Engineer: The target is the bacterial hydroxymethylpyrimidine phosphate synthase ThiC.

Target sequence: MEVVANVQLAKKLCHGAPFYILGPLVSDVAPGYDHITSAIGGALAASAGADFLCYVTPAEHLRLPTLDDVREGIVAVKIAAHAGDIAKGIPGAAEWDKRMSQARQDLDWEKMFCLALDREKPERYRKESAPEHQDSCTMCGEMCSMRLMNRIMDK

Starting binder: QGRTLVVAGQHRGVPPSEVLEEHEKLGFDDDIRNMLKRYSREAVIATLRRMIADFEKMPPEVRDPNVAFLREVIERVRKAKN

Co-folded model of the target and the binder:
């Protein structure tokens, strides 16, 4: 498809003003995953110069979205936006990836959560498998997690 | 951090204020401030109004929630600190 060429032409005609695309190209072969196929199109559009993106949710064409479906849609297209920002050379975008890569290599869970685009989902997944919640009271576990985050942010 | 802004989408049946809260949790205000480093407030609002005009041409179930949300975004942009 010609998404990149169309965005580049529209950007020139708008003299560099903010440009948007409504609904990047969406594949029909993966119902329940339209947020992913939309994010693929969104990354191409953002890389080519789009400044605003739209999202769809996993519920697209299947049911009314829940708030969780909306969040998944937003996160999917924010991933696309971040990829586009790296491709555009936006200051700080590549450095964010560099910091996250280091945190992952170090297995520094709290730093990964602090740097994450959305910390809710990965933090919830990690708590489901972490034995510390079984060995300590709920209050103590929360306070320990908050203390670790504060140390990371103070560095 | 990112300068590409995610603003509209499939949220029929979810109140715009709740959608806006999810955007806020995901750094929307910082994204607006970063956009305003590149473009004037007036240019950003003009683009959002063009998006509204495009959504006005769509079926009500797509039009209404997105137009309502985009009006909230315009107010957020008008009030944003640099």
């Amino acid at each position: 498809m010609e998404v990149v060429a169309n965005v580049q032409l529209a950007k020139k005609l708008c003299h560099g003003a903010p440009f948007y695309i409504l609904g990047p190209l969406v594949s029909d072969v993966a119902p329940g995953y339209d947020h992913i196929t939309s994010a693929i199109g969104g990354a191409l559009a953002a890389s080519a110069g789009a400044d605003f993106l739209c999202y769809v949710t996993p519920a697209e064409h299947l049911r009314l979205p829940t708030l969780d479906d909306v969040r998944e849609g937003i996160v999917a297209v924010k991933i696309a936006a971040h990829a586009g920002d790296i491709a555009k050379g936006i200051p700080g975008a590549a450095e964010w990836d560099k910091r996250m890569s280091q945190a992952r290599q170090d297995l520094d869970w709290e730093k990964m959560f602090c740097l994450a685009l959305d910390r809710e989902k990965p933090e919830r997944y990690r708590k489901e498998s972490a034995p510390e919640h079984q060995d300590s009271c709920t209050m103590c576990g929360e306070m320990c997690s908050m203390r670790l985050m504060n140390r990371i942010m103070d560095k | 951090q990112g300068r590409t802004l995610v603003v509209a989408g499939q949220h029929r049946g979810v109140p715009p204020s709740e959608v806006l809260e999810e955007h806020e949790k995901l750094g929307f205000d910082d994204d607006i401030r970063n956009m305003l480093k590149r473009y004037s407030r007036e240019a950003v609002i003009a683009t959002l109004r063009r998006m509204i005009a495009d959504f006005e041409k769509m079926p009500p179930e797509v039009r209404d929630p997105n137009v309502a949300f985009l009006r909230e975004v315009i107010e957020r942009v008008r009030k944003a600190k640099n």

All structures and binding effects discussed here are computed, not measured.

What do Ala43Ser and Thr47Ser do in the binder's third helix?

Analyst: Predicted affinity stays about level, so the starting binder remains the reference. Ser47 keeps threonine's hydrogen bond to the backbone of the target's Pro18 but, lacking the methyl group, loses the target's Tyr20. Position 43 only grazes Pro18 either way.

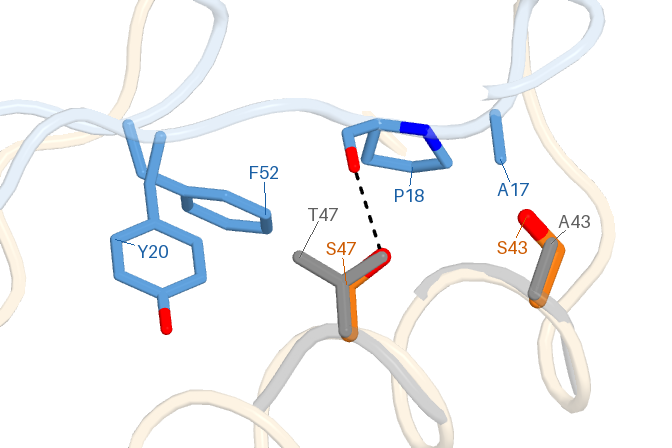
Thr47Ser and Ala43Ser near Pro18, Tyr20 and Phe52, with old side chains gray, new ones orange and target residues blue. Each close-up shows one of several predicted models, with close polar atoms joined by dashes; the text counts only contacts that most of the models share.

Engineer: What about Arg3Asn in the opening loop, with Arg50Leu in the third helix?

Analyst: There is little change in predicted affinity. Asn3 preserves the backbone hydrogen bond to the target's Asp85 and the contact with its Ile90. Leu50 adds a backbone hydrogen bond to the target's Tyr20, without evident benefit.

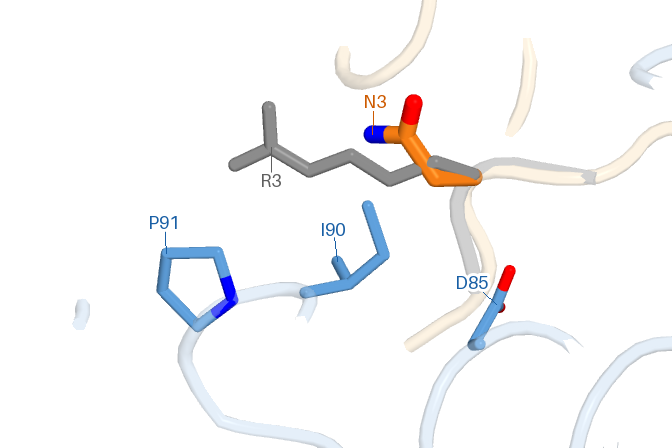
Arg3Asn beside target Asp85, Ile90 and Pro91.

Engineer: And Gln1Asn at the N-terminus, with Asp54Gln in the third helix?

Analyst: Predicted affinity holds steady. The shorter Asn1 mostly loses the target's Trp96, while Gln54 touches the target's Tyr20 without aspartate's hydrogen bond. Those interactions seem dispensable.

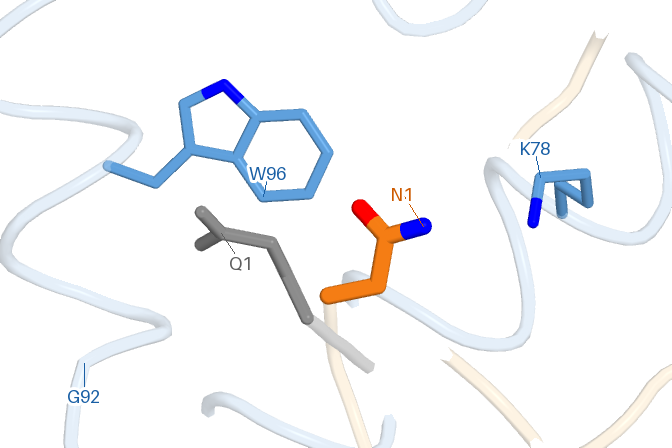
Gln1Asn with target Lys78, Gly92 and Trp96.

Engineer: How does Glu22Ile fare in the first helix?

Analyst: It leaves predicted affinity about the same. Glutamate touches the target's Leu67 and forms a salt bridge with its Arg71. Isoleucine gives up the bridge but lies against both residues, plus Val70 and Ile74. The wider nonpolar contact may merely offset the lost charge pair.

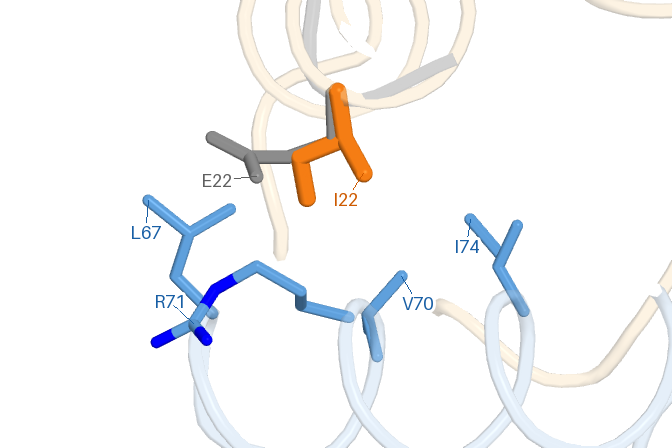
Glu22Ile facing target Leu67, Val70, Arg71 and Ile74.

Engineer: What happens with Arg3Phe in the opening loop?

Analyst: Predicted affinity increases, and this design becomes the reference. Like arginine, Phe3 meets the target's Ile90 and bonds through its backbone to Asp85. An aromatic ring may suit that nonpolar neighbor better, but the similar contacts leave the cause uncertain. Farther away, the binder's Ala8 and Leu26 pick up the target's Cys54 and Leu117, respectively.

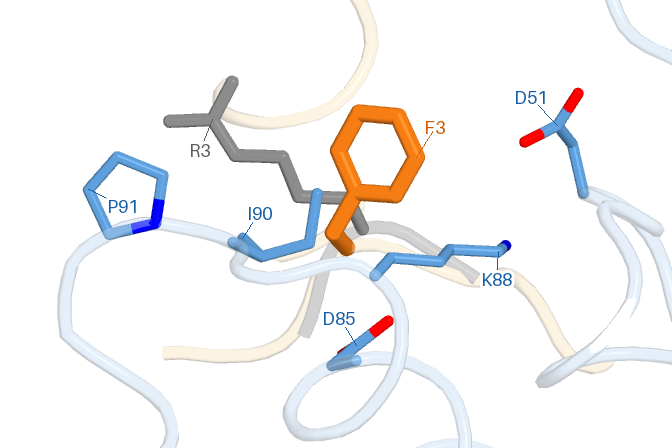
Arg3Phe near target Asp85, Lys88 and Ile90.

Engineer: Farther along that loop, what do Gln10Ser and Arg12Gly do?

Analyst: They make no clear difference to predicted affinity. Ser10 retains the backbone pairing with the target's Tyr55 and trades glutamine's packing for hydrogen bonds to Glu60 and the Thr57 backbone. Gly12, having no side chain, loses the target's Leu64.

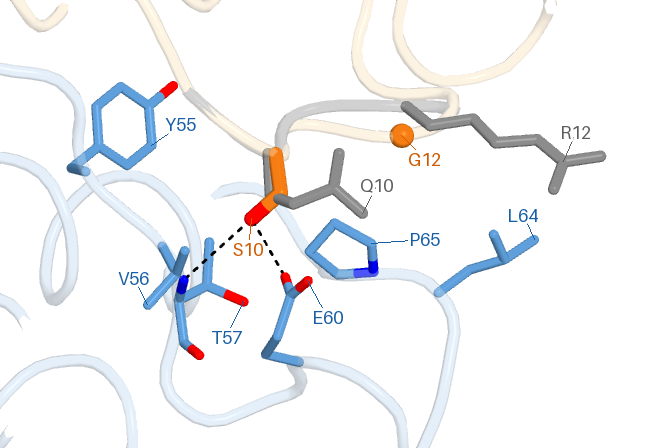
Gln10Ser and Arg12Gly near target Tyr55, Thr57, Glu60 and Leu64.

Engineer: And Tyr39Met, in the loop before the third helix, with Arg50Phe?

Analyst: Predicted affinity is essentially unchanged. Methionine cannot make tyrosine's hydrogen bonds to the target's Lys11 and Asp51, but it stays against Pro18 and reaches Phe52, which may compensate. Phe50 only brushes the target's Tyr20, losing a backbone hydrogen bond.

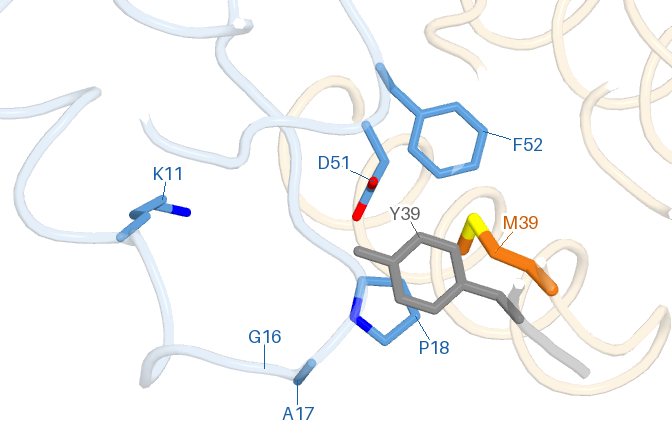
Tyr39Met among target Lys11, Pro18, Asp51 and Phe52.

Engineer: What about Val14Ile in the opening loop and Leu26Met in the first helix?

Analyst: The pair matches the reference in predicted affinity. The larger Ile14 extends from the target's Val70 to Thr66 and Leu67. Met26 keeps the target's Ile74, Val75 and Lys78 but loses Leu117 and Asp118, so the effects may cancel.

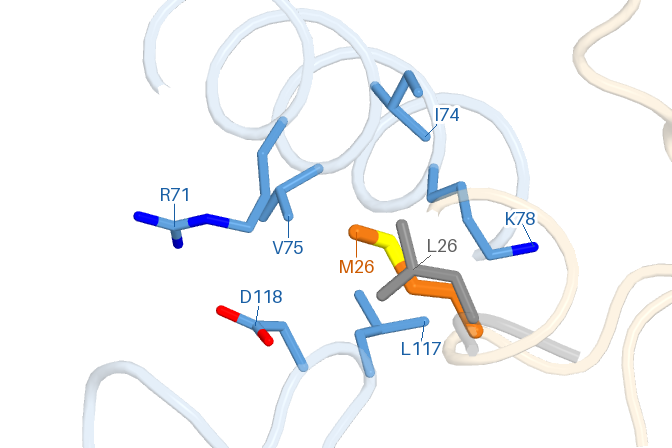
Leu26Met near target Ile74, Val75, Lys78 and Leu117.

Engineer: How does Arg50Lys do alone?

Analyst: Predicted affinity hardly moves. Lysine keeps the positive charge and still rests against the target's Tyr20, though the backbone hydrogen bond disappears. This position appears permissive.

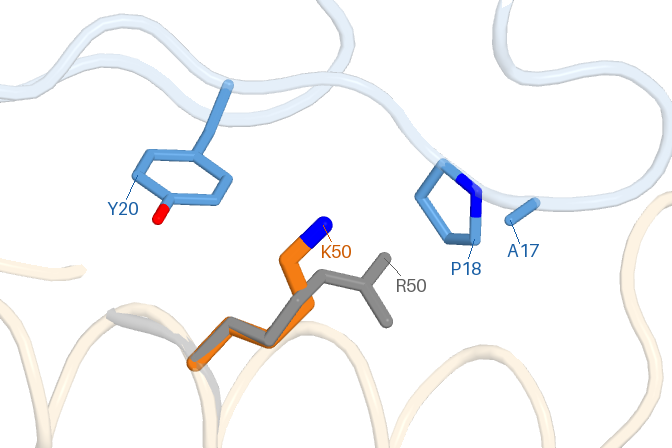
Arg50Lys beside target Pro18 and Tyr20.

Engineer: What do Glu18Leu and Leu26Phe do in the first helix?

Analyst: Again, predicted affinity is level. Leu18 settles against the target's Leu67, which glutamate only skims. The bulkier Phe26 keeps leucine's partners and adds the target's Arg71, but the binder's His11 and Val19 lose the target's Val70.

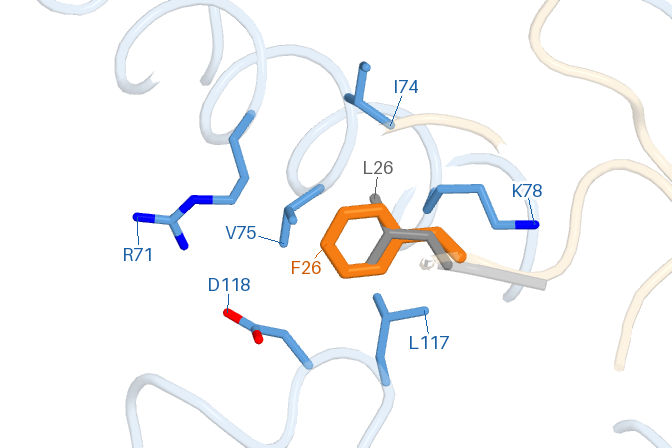
Leu26Phe with target Arg71, Ile74, Val75 and Lys78.

Engineer: And Phe3Thr with Val6Ile, both in the opening loop?

Analyst: Predicted affinity remains comparable. The small Thr3 loses the target's Ile90 and the backbone bond to Asp85, while Ile6 sits against the target's Tyr55, Val77 and Lys78, as valine does. The binder's Gln10 gains hydrogen bonds to the target's Thr57. Something may offset the lost ring, but the pair cannot show what.

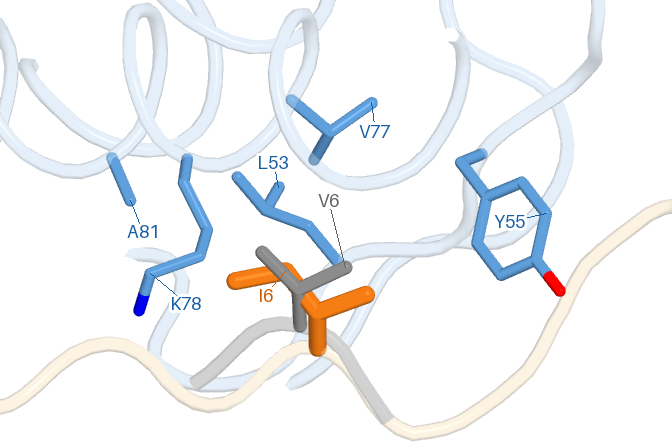
Val6Ile against target Tyr55, Val77 and Lys78.

Engineer: What does Glu18Leu do by itself?

Analyst: It has no appreciable effect on predicted affinity. Leucine again makes fuller contact with the target's Leu67, but that nonpolar pairing seems to add little. The reference still carries only Arg3Phe.

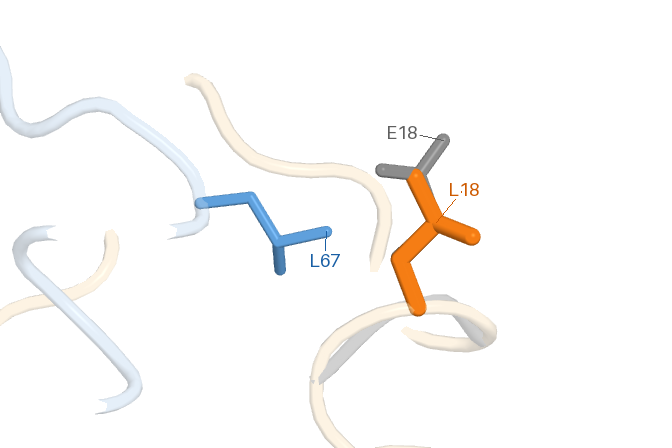
Glu18Leu next to target Leu67.

Engineer: How about Glu22Leu in the first helix, with Val44Thr in the third?

Analyst: Predicted affinity increases, and both changes enter the reference. The binder's Leu22 exchanges the salt bridge for packing across the target's Leu67, Val70, Arg71 and Ile74. Thr44 moves into fuller contact with the target's Pro18, and the neighboring Ala43 meets the target's Ala17. Leucine suits helices and this largely nonpolar patch, but isoleucine reaches the same residues without a gain, so neither change can take the credit alone.

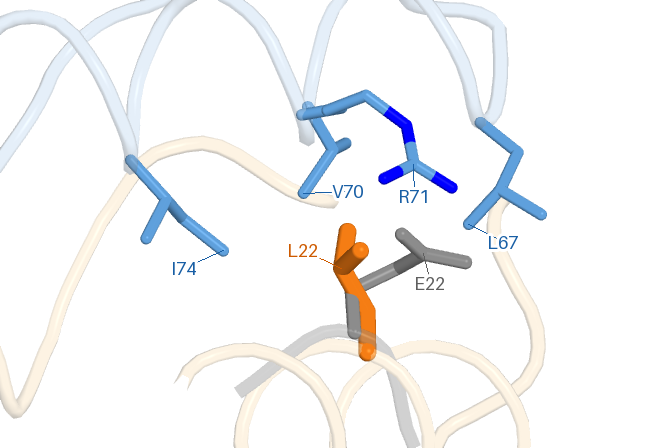
Glu22Leu facing target Leu67, Val70, Arg71 and Ile74.

Engineer: What happens with Met35His in the second helix?

Analyst: Predicted affinity stays near the reference. Histidine keeps methionine's contact with the target's Phe52 and swaps Asp51 for Pro18. The binder's Ala43 and Thr44 lose their new contacts, suggesting these are not essential.

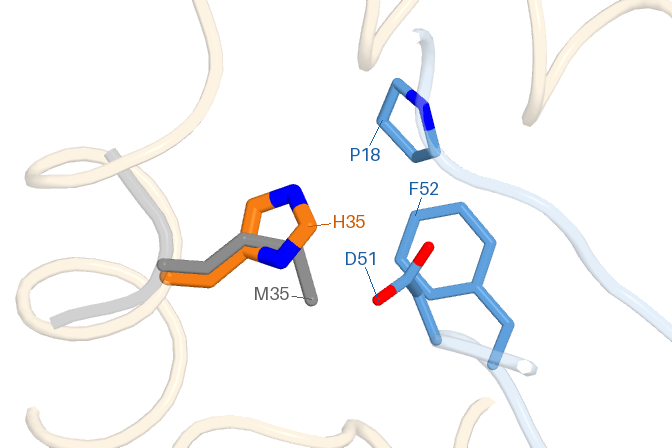
Met35His near target Pro18, Asp51 and Phe52.

Engineer: And the loop changes Arg12Ala and Tyr39Phe?

Analyst: Predicted affinity decreases, so neither is kept. Ala12 largely loses the target's Leu64. Phe39 stays against the target's Ala17, Pro18 and Asp51 but lacks the hydroxyl that bonds to Lys11 and Asp51. The binder's Arg38 also comes near the like-charged Lys11. Yet the Gly12 and Met39 designs tolerate similar losses, so no single missing contact explains the drop.

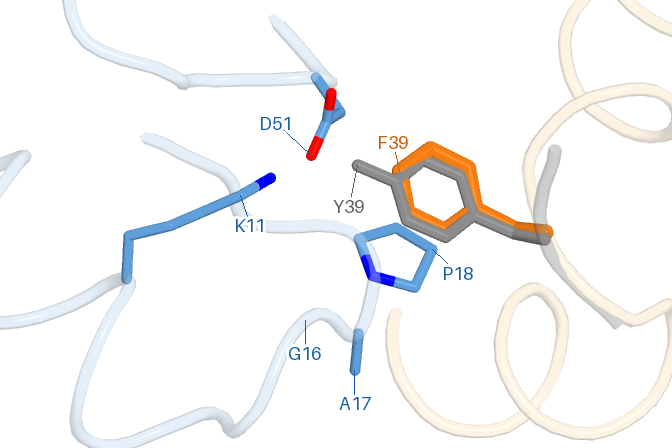
Tyr39Phe among target Lys11, Ala17, Pro18 and Asp51.

Engineer: What about Phe3Arg, with His23Phe in the first helix?

Analyst: This pair decreases predicted affinity and is dropped. Arg3 gains a salt bridge to the target's Asp85 and touches Trp96, but loses Ile90 and the backbone bond. Phe23 adds the target's Tyr55 to histidine's contact with Ile74. The decline fits the earlier advantage of phenylalanine over arginine at position 3, though Phe23 may contribute.

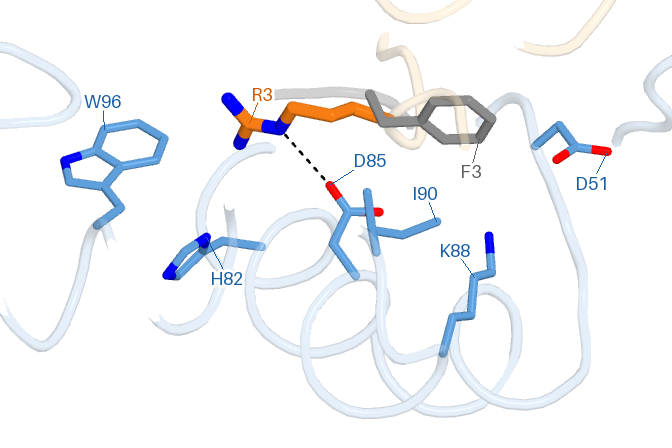
Phe3Arg near target Asp85, Ile90 and Trp96.

Engineer: How does Ala8Leu fare in the opening loop?

Analyst: With that change, predicted affinity decreases. Leu8 keeps alanine's contact with the target's Cys54 and its backbone pairing with Tyr55. However, the binder's His11 loses its hydrogen bond to Tyr55, and its Tyr39 loses the one to the target's Lys11. The larger side chain may crowd the site and shift the binder.

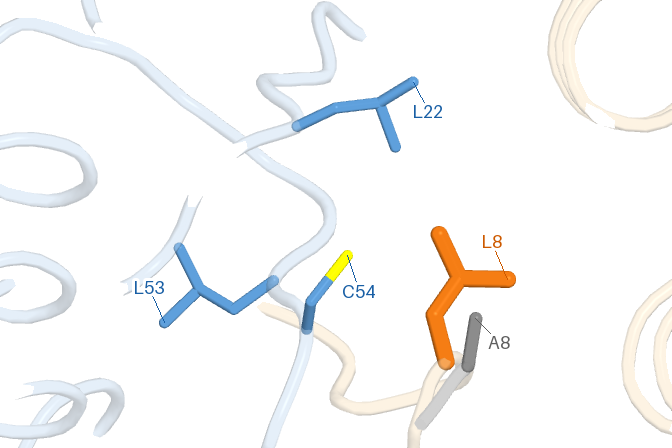
Ala8Leu beside target Leu22, Leu53 and Cys54.

Engineer: Which design is best overall?

Analyst: The one carrying Arg3Phe, Glu22Leu and Val44Thr, with higher predicted affinity than the start and a confidently modelled interface.

Its sequence: QGFTLVVAGQHRGVPPSEVLELHEKLGFDDDIRNMLKRYSREATIATLRRMIADFEKMPPEVRDPNVAFLREVIERVRKAKN

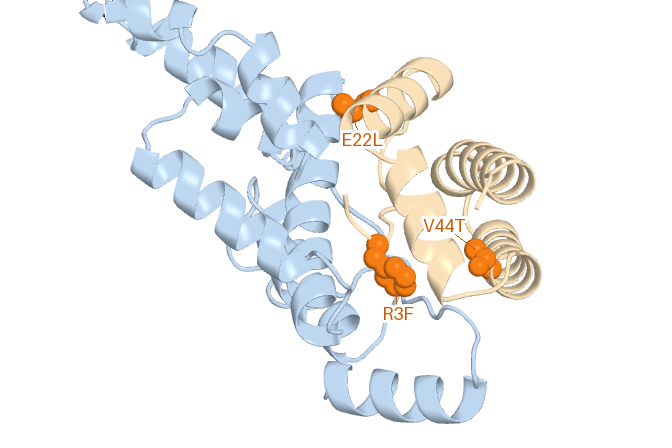
The whole final complex, with the target pale blue, the binder pale orange and the changed side chains as orange spheres.

Engineer: So what does this target want from a binder?

Analyst: The predictions favor an extended stretch in which binder residues 5, 7, 8 and 10 pair backbones with the target's Asp51, Leu53 and Tyr55. Along it, they favor phenylalanine at 3 beside the target's Ile90, a branched nonpolar residue at 6 and small alanine at 8, with Thr4 bonding to the target's Asp85 and Lys88.

In the first helix, nonpolar side chains at 22 and 26 cover the target's helix from Leu67 to Lys78, with Leu22 favored in combination with Thr44. In the second, Asp31 pairs with the target's Lys78. The binder's Tyr39, Thr47, Leu48 and Met51 supply rings and nonpolar surface around the target's Pro18, Tyr20 and Phe52, while positions 18 and 50 look permissive.

The predictions argue against leucine at 8, and against combining Ala12 with Phe39 or Arg3 with Phe23. Extra contacts alone often leave predicted affinity unchanged.